A helical surface that mixes small hydrophobic patches with hydroxyls, amides and charges sets a binder a double task: to cover the nonpolar parts without cutting the polar groups off from hydrogen-bond partners. Here the surface belongs to a spore coat protein from Alkaliphilus serpentinus, possibly one domain of it, and its partner is an 86-residue minibinder.

Target sequence: MAPREAFEIHELLTHKNIACTKSSVMAALVKDEALKEILQQDFKMGQNHIRDLRNLLLKSELTNVKTSNTQDMGGTIRH

Starting binder: SPSLSPENKAKLEEAKAGFREYAEKFKSGEIKANDEEAKKIAILLLDNPIDQIDEYVDLPILGLILLPKIQSALKDIEDFVDIFQN

Here is the predicted structure of the unmutated complex.
């Protein structure tokens, strides 16, 4: 994956994490059951999107990490 | 390559502390939730912005682009809590 594409995935992942966090907080606070269900579905969908984006990003990081970079030399270089 | 200024680094650390604070307030019951199941998930997901900041610290240009959005999200959470905790 090109560096520009990896960068865009990081940006999108941040947007999705933020939206999912806001939806979950609001779902915990609202009394309206219909609105709460919408918010619950939204953060659950958001979690699925986040999982998919993280998997795509992990694939990109594995293709960019040199094989000489072992897990023991700082380990998972972040992740 | 450019790095985050000390000021922007401090702002990201302040945002992390803010998200952590709200997670703790949900855990302690200081924030009164109207749905216990959603509260449990909110506690879990308040770690997401912390994880993003930590994950992207080696990509400073992302921190610069996303800092306003992270700060805005923390403020939105603050506003939500204030509205519903009267």
């Amino acid at each position: 994956m090109a560096p520009r594409e990896a960068f865009e995935i990081h940006e999108l992942l941040t947007h999705k994490n933020i939206a999912c966090t806001k939806s979950s907080v609001m779902a915990a606070l609202v009394k309206d059951e219909a609105l709460k269900e919408i918010l619950q579905q939204d953060f659950k969908m958001g979690q699925n999107h986040i999982r998919d984006l993280r998997n795509l990003l992990l694939k990109s990081e594995l293709t960019n990490v040199k094989t000489s970079n072992t897990q023991d030399m700082g380990g998972t270089i972040r992740h | 390559s450019p790095s985050l200024s000390p000021e922007n680094k401090a702002k990201l650390e302040e945002a992390k502390a803010g998200f952590r604070e709200y997670a703790e307030k949900f855990k302690s019951g200081e924030i009164k939730a109207n749905d216990e199941e959603a509260k449990k998930i909110a506690i879990l997901l308040l770690d997401n912005p912390i994880d993003q900041i930590d994950e992207y610290v080696d990509l400073p240009i992302l921190g610069l682009i996303l800092l306003p959005k992270i700060q805005s999200a923390l403020k939105d959470i603050e506003d939500f809590v204030d509205i519903f905790q009267n």

Every structure here is predicted, and every effect on binding is computed from those structures rather than measured.

The binder's first helix and the following loop meet target V25, A28 and L29. Its second helix crosses target N17, T21 and F43, and its third runs from target F7 to V30. Swaps are always in the binder, and each mutant is made from, and compared with, the best design so far.

The first mutant, F26->Y, ranks far worse. In the first helix, binder F26 rests against target V25 and L29, whereas the mutant cannot be placed reliably. The added hydroxyl may be hard to accommodate in these nonpolar surroundings.

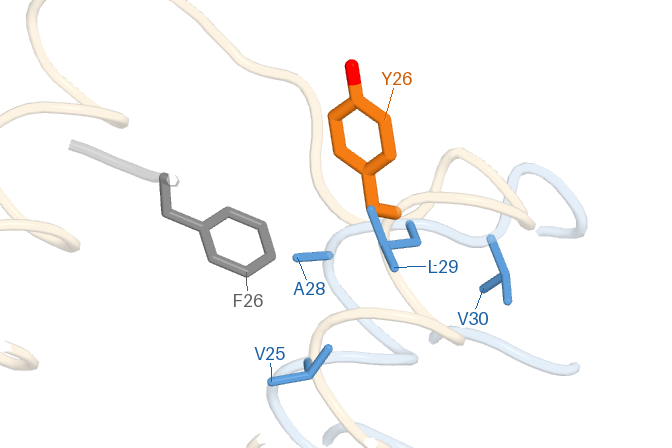
F26->Y overlaid on the earlier pose near target V25 and L29, with the old side chain gray, the new one orange and target residues blue. These views use one predicted model apiece and draw its polar contacts as dashes; some don't hold up in repeat predictions, and the text doesn't count them.

With N34->S, predicted affinity decreases sharply. This loop asparagine hydrogen-bonds to the backbone of target A28 and L29. Serine leaves the complex uncertain, perhaps because it is too short to stand in for the amide.

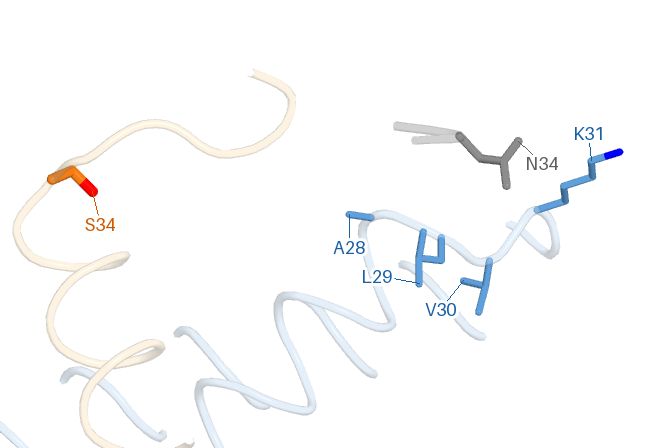
N34->S overlaid on the earlier pose, beside target A28 to K31.

K39->I + I41->L + L46->F is predicted to be very harmful. In the second helix, binder K39 only grazes target A28, while I41 meets target F43 and L46 covers target T21 and V25. Phenylalanine might crowd that spot, but no dependable structure emerges to assign blame.

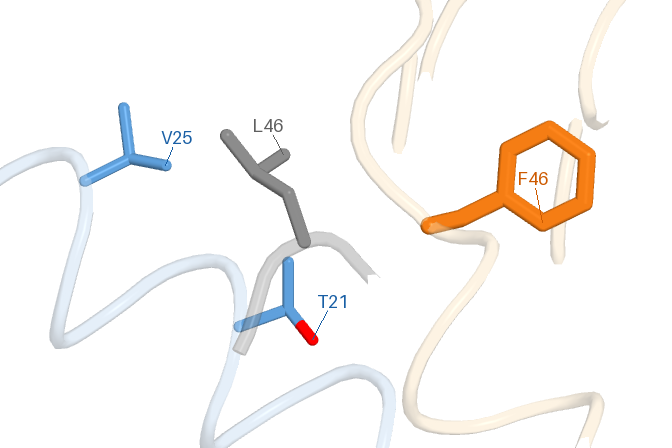
L46->F overlaid on the earlier pose, by target T21 and V25.

I77->W is much less likely to bind, by the model. The third-helix isoleucine lies just within reach of target T21, K22 and V25. The mutant finds no settled placement, suggesting that light contact need not mean room for an indole.

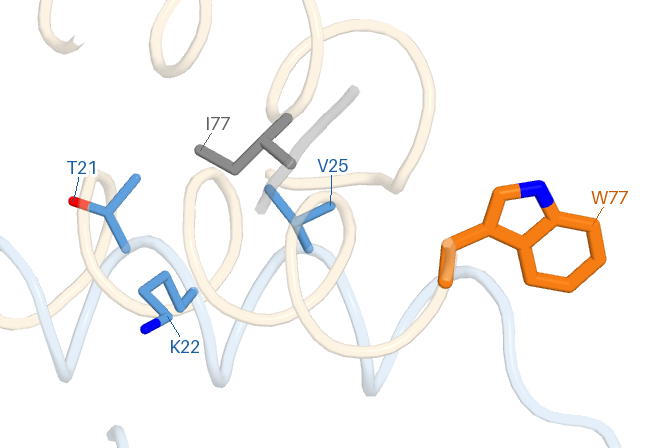
I77->W overlaid on the earlier pose, facing target T21, K22 and V25.

F26->L ranks far worse. Leucine fails to maintain the ring's contact with target V25 and L29, and distant binder Y56 loses a hydrogen bond to target T14. Taken with tyrosine, this suggests the position needs both the reach of phenylalanine and its nonpolar tip.

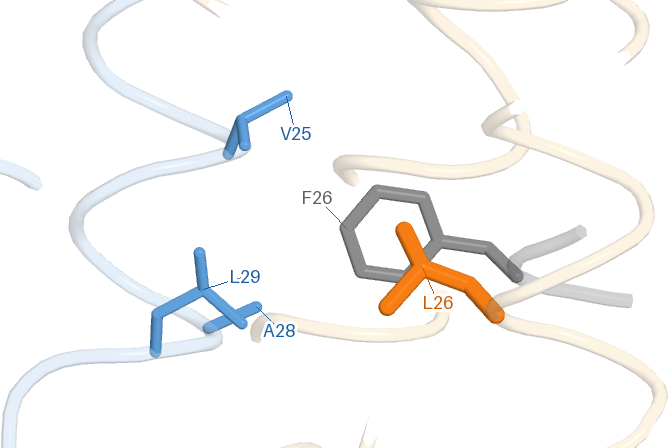
F26->L beside target V25, A28 and L29.

For E55->I + L66->I + I70->H, predicted affinity decreases steeply. Binder E55 forms a salt bridge with target R54, L66 lies against target E11 and T14, and I70 brushes target I18. Isoleucine cannot keep the salt bridge, but the complex is too uncertain to separate the causes.

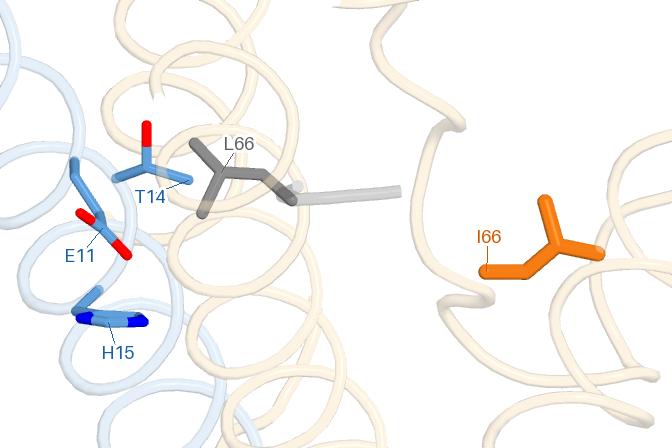
L66->I overlaid on the earlier pose, near target E11, T14 and H15.

With I41->N, predicted affinity increases. Asparagine still touches target F43, and the contact changes lie elsewhere. Binder N34, Q52 and Y56 gain hydrogen bonds to the target's V30 backbone, N17 and H10 respectively, while binder D35 loses those to target A28 and Q40. A small reseating of the binder may be responsible, since the local contact explains little. This becomes the best design so far.

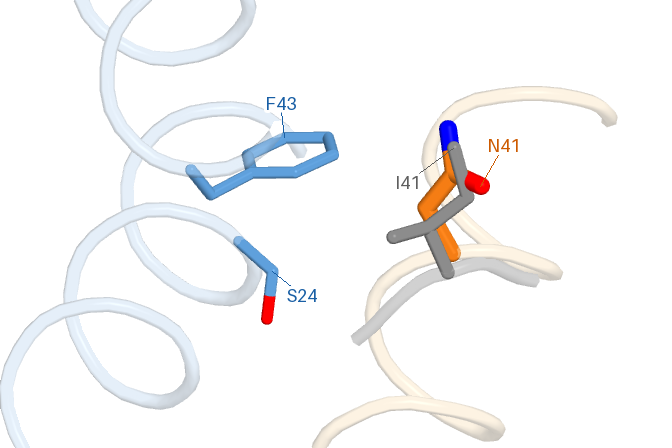
I41->N beside target S24 and F43.

D35->R is predicted to be strongly harmful. The loop aspartate pairs with target K36, and arginine would set one positive charge against another. Repulsion is a plausible reason why no trustworthy complex emerges.

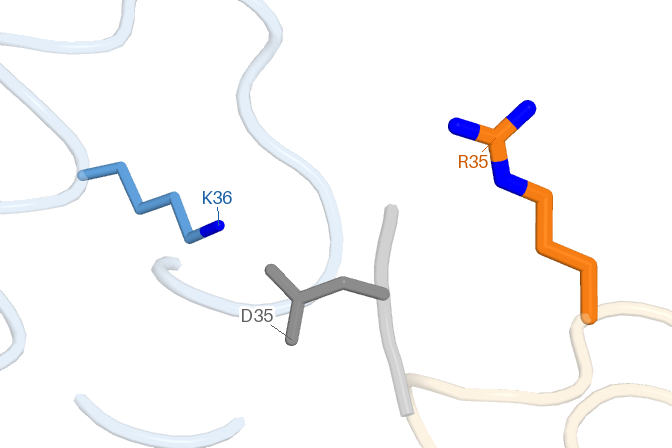
D35->R overlaid on the earlier pose, next to target K36.

L46->M + L66->V + F80->W ranks about the same and is not kept. Methionine loosens the contact with target T21 and V25, valine settles against target T14, and tryptophan adds target K22 to the existing contact with target M26. Gains and losses may cancel.

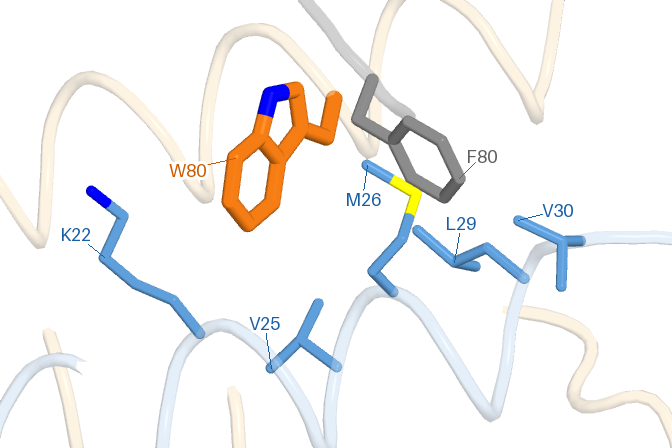
F80->W near target K22, V25 and M26.

By the model, A33->L + Q52->W + K69->P is far less likely to bind. Binder A33 and K69 make only glancing contacts, but Q52 hydrogen-bonds to target T14 and N17. Losing that amide, or putting proline into the third helix, could explain why the mutant has no clear position on the target.

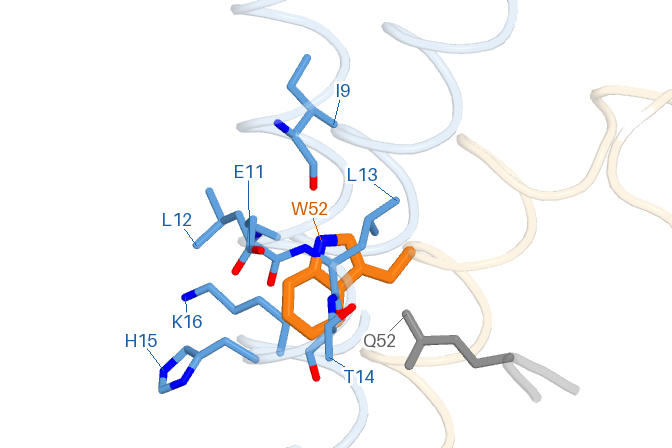
Q52->W overlaid on the earlier pose, near target L13 and T14.

P49->K + I77->P + V81->H ranks far worse. Binder P49 sits on target T21, while the other two positions scarcely reach the target. With no reliable complex, proline disrupting the third helix is only one possible cause.

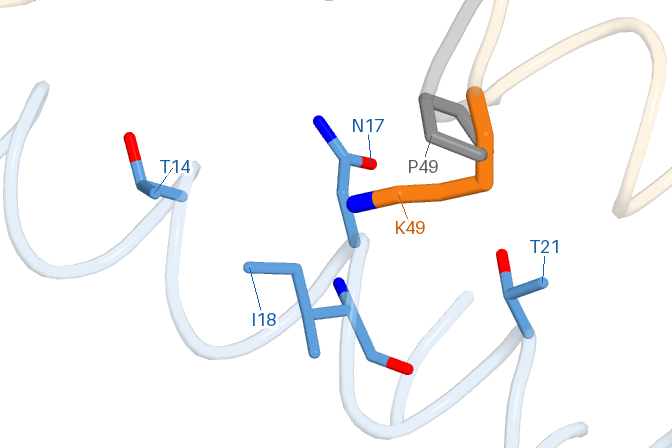
P49->K overlaid on the earlier pose, by target N17, I18 and T21.

N41->L + K69->R + F84->M is predicted to be harmful. Leucine keeps the contact with target F43 and arginine gains a salt bridge to target E11, but methionine holds only target L29 where phenylalanine also covers target V30. Hydrogen bonds from binder N34 to target V30 and from the binder L45 backbone to target T21 disappear too. The new charge pair apparently does not repay the losses.

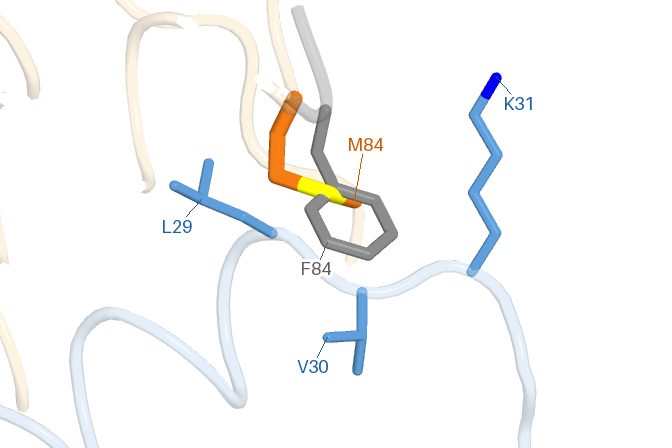
F84->M beside target L29, V30 and K31.

After Q52->D, predicted affinity decreases. Aspartate trades glutamine's hydrogen bonds and packing with target T14 and N17 for a salt bridge to target R54, and binder L45 again loses its backbone bond to target T21. The longer, neutral amide seems better suited to this polar patch.

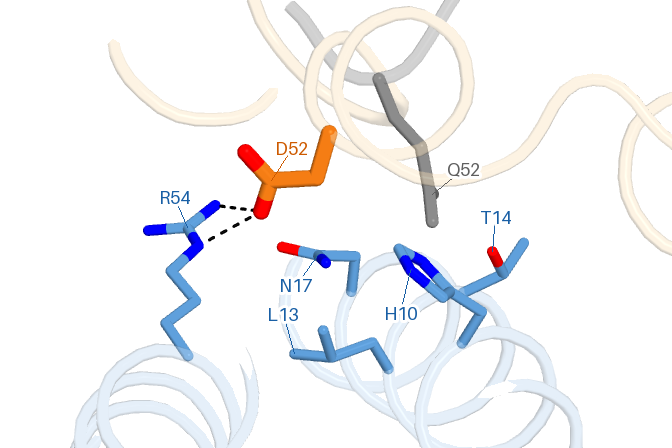
Q52->D among target T14, N17 and R54.

F26->N + E55->D + Q85->M ranks much worse. Binder E55 and Q85 are marginal contacts at this stage, whereas F26 covers target V25, A28 and L29. The mutant's placement is unresolved, but the single swaps at position 26 make loss of the ring the leading suspect.

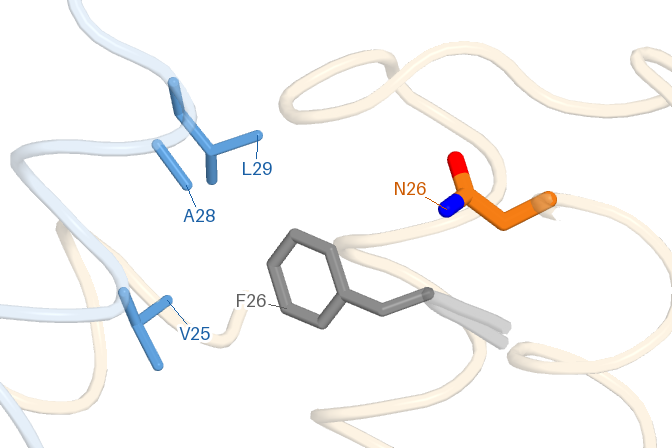
F26->N overlaid on the earlier pose, facing target V25, A28 and L29.

A42->S + L46->I + I61->E is less likely to bind, by the model. Position 42 shifts from target V25 to S24, position 46 loses target V25 and nearly leaves T21, and glutamate hardly reaches target F7, on which isoleucine rests. Thinner hydrophobic contact is a reasonable explanation, though no swap is isolated.

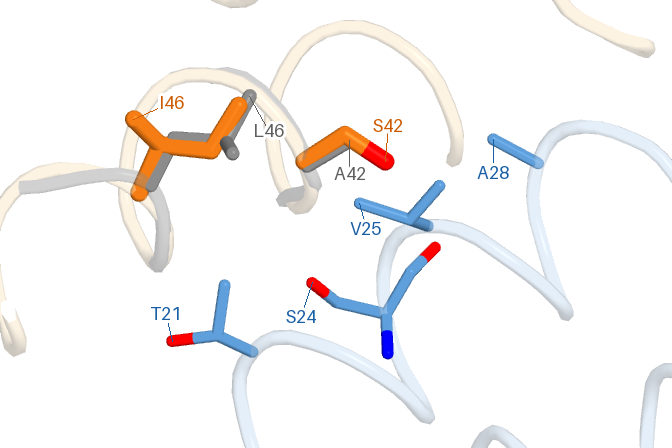
A42->S + L46->I near target T21, S24 and V25.

With F26->Y + I61->Y + I77->Y, predicted affinity decreases greatly. The replaced side chains offer nonpolar surface to target V25, L29 and F7, and the new contacts cannot be read with any certainty. F26->Y alone is very damaging to the starting design's rank, so it may suffice here too.

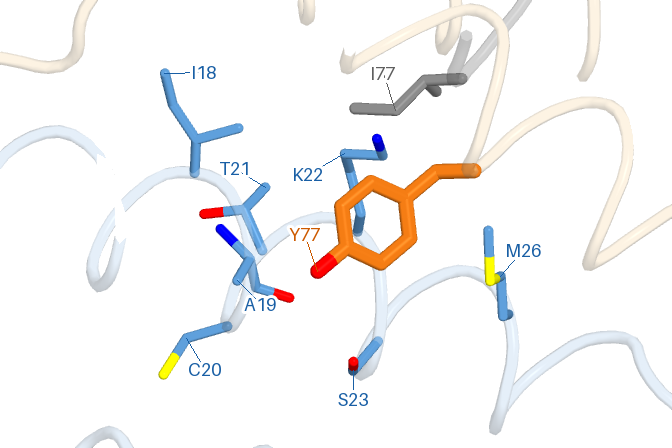
I77->Y overlaid on the earlier pose, near target T21, K22 and M26.

L45->G + P49->M + L66->F ranks better. Glycine gives up leucine's contacts with target C20, S24, F43 and Q47 but keeps the backbone hydrogen bond to target T21. Methionine spans target N17, I18 and T21, where proline reaches only the last, and phenylalanine turns a faint contact into packing against target E11 and T14.

Nearby, binder L44 now meets target F43, and binder N48 and Q52 gain hydrogen bonds to target Q47 and R54, although those from binder Q52 to target T14 and binder Y56 to target H10 are lost. Removing bulk at one helical turn and adding it at the next may improve the fit, but credit belongs to the set. All three swaps join I41->N in the best design so far.

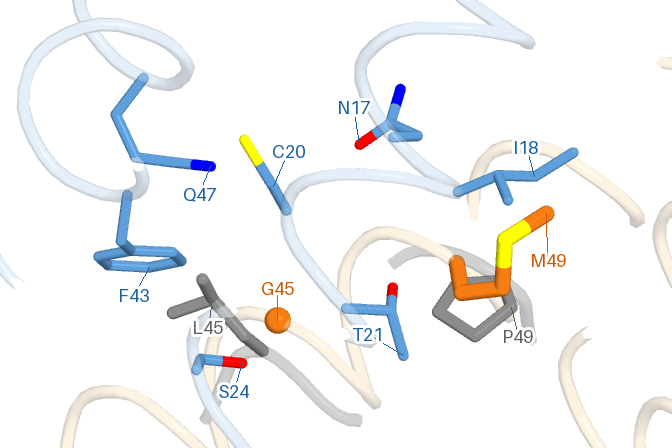
L45->G + P49->M among target N17, I18, T21 and F43.

K69->D + I77->V + F84->Y is predicted to be harmless but brings no clear gain, and is not kept. Aspartate loosens lysine's contact with target H15, while valine still meets target V25 and tyrosine still covers target L29 and V30. The preserved nonpolar contacts probably explain the unchanged rank.

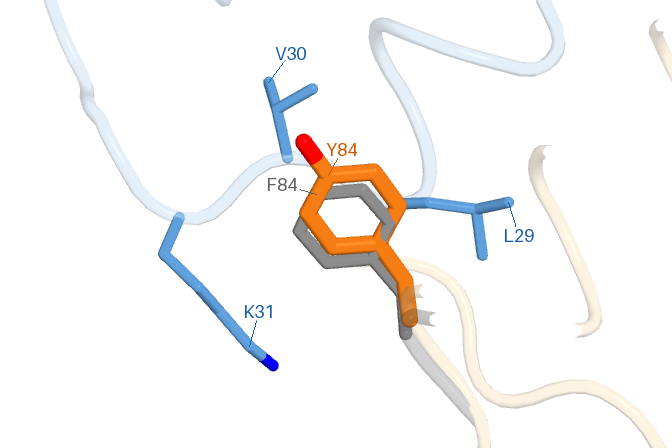
F84->Y beside target L29, V30 and K31.

The best design overall carries I41->N + L45->G + P49->M + L66->F. It ranks better than the start, and its interface is predicted with confidence.

Final binder: SPSLSPENKAKLEEAKAGFREYAEKFKSGEIKANDEEAKKNAILGLDNMIDQIDEYVDLPILGLIFLPKIQSALKDIEDFVDIFQN

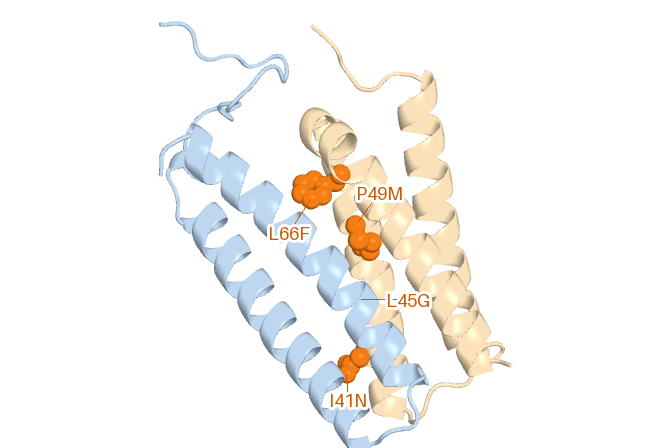
The whole final complex, with the target pale blue, the binder pale orange and the side chains that differ from the start as orange spheres.

The predictions favor a binder that covers target V25, A28 and L29 with phenylalanine at position 26, and follows it with a loop whose N34 bonds to the target backbone and whose D35 pairs with target K36. In the binder's second helix they favor neutral amides at 41 and 52, and, as a set, glycine at 45 and methionine at 49 together with phenylalanine at 66 in the third. Nonpolar side chains at binder 46, 61 and 77 and aromatic ones at 80 and 84 complete the interface, with some tolerance for similar residues. The predictions argue against replacing binder F26 even with a close relative, shortening N34 or Q52, reversing the charge at 35, or putting a large ring at 77.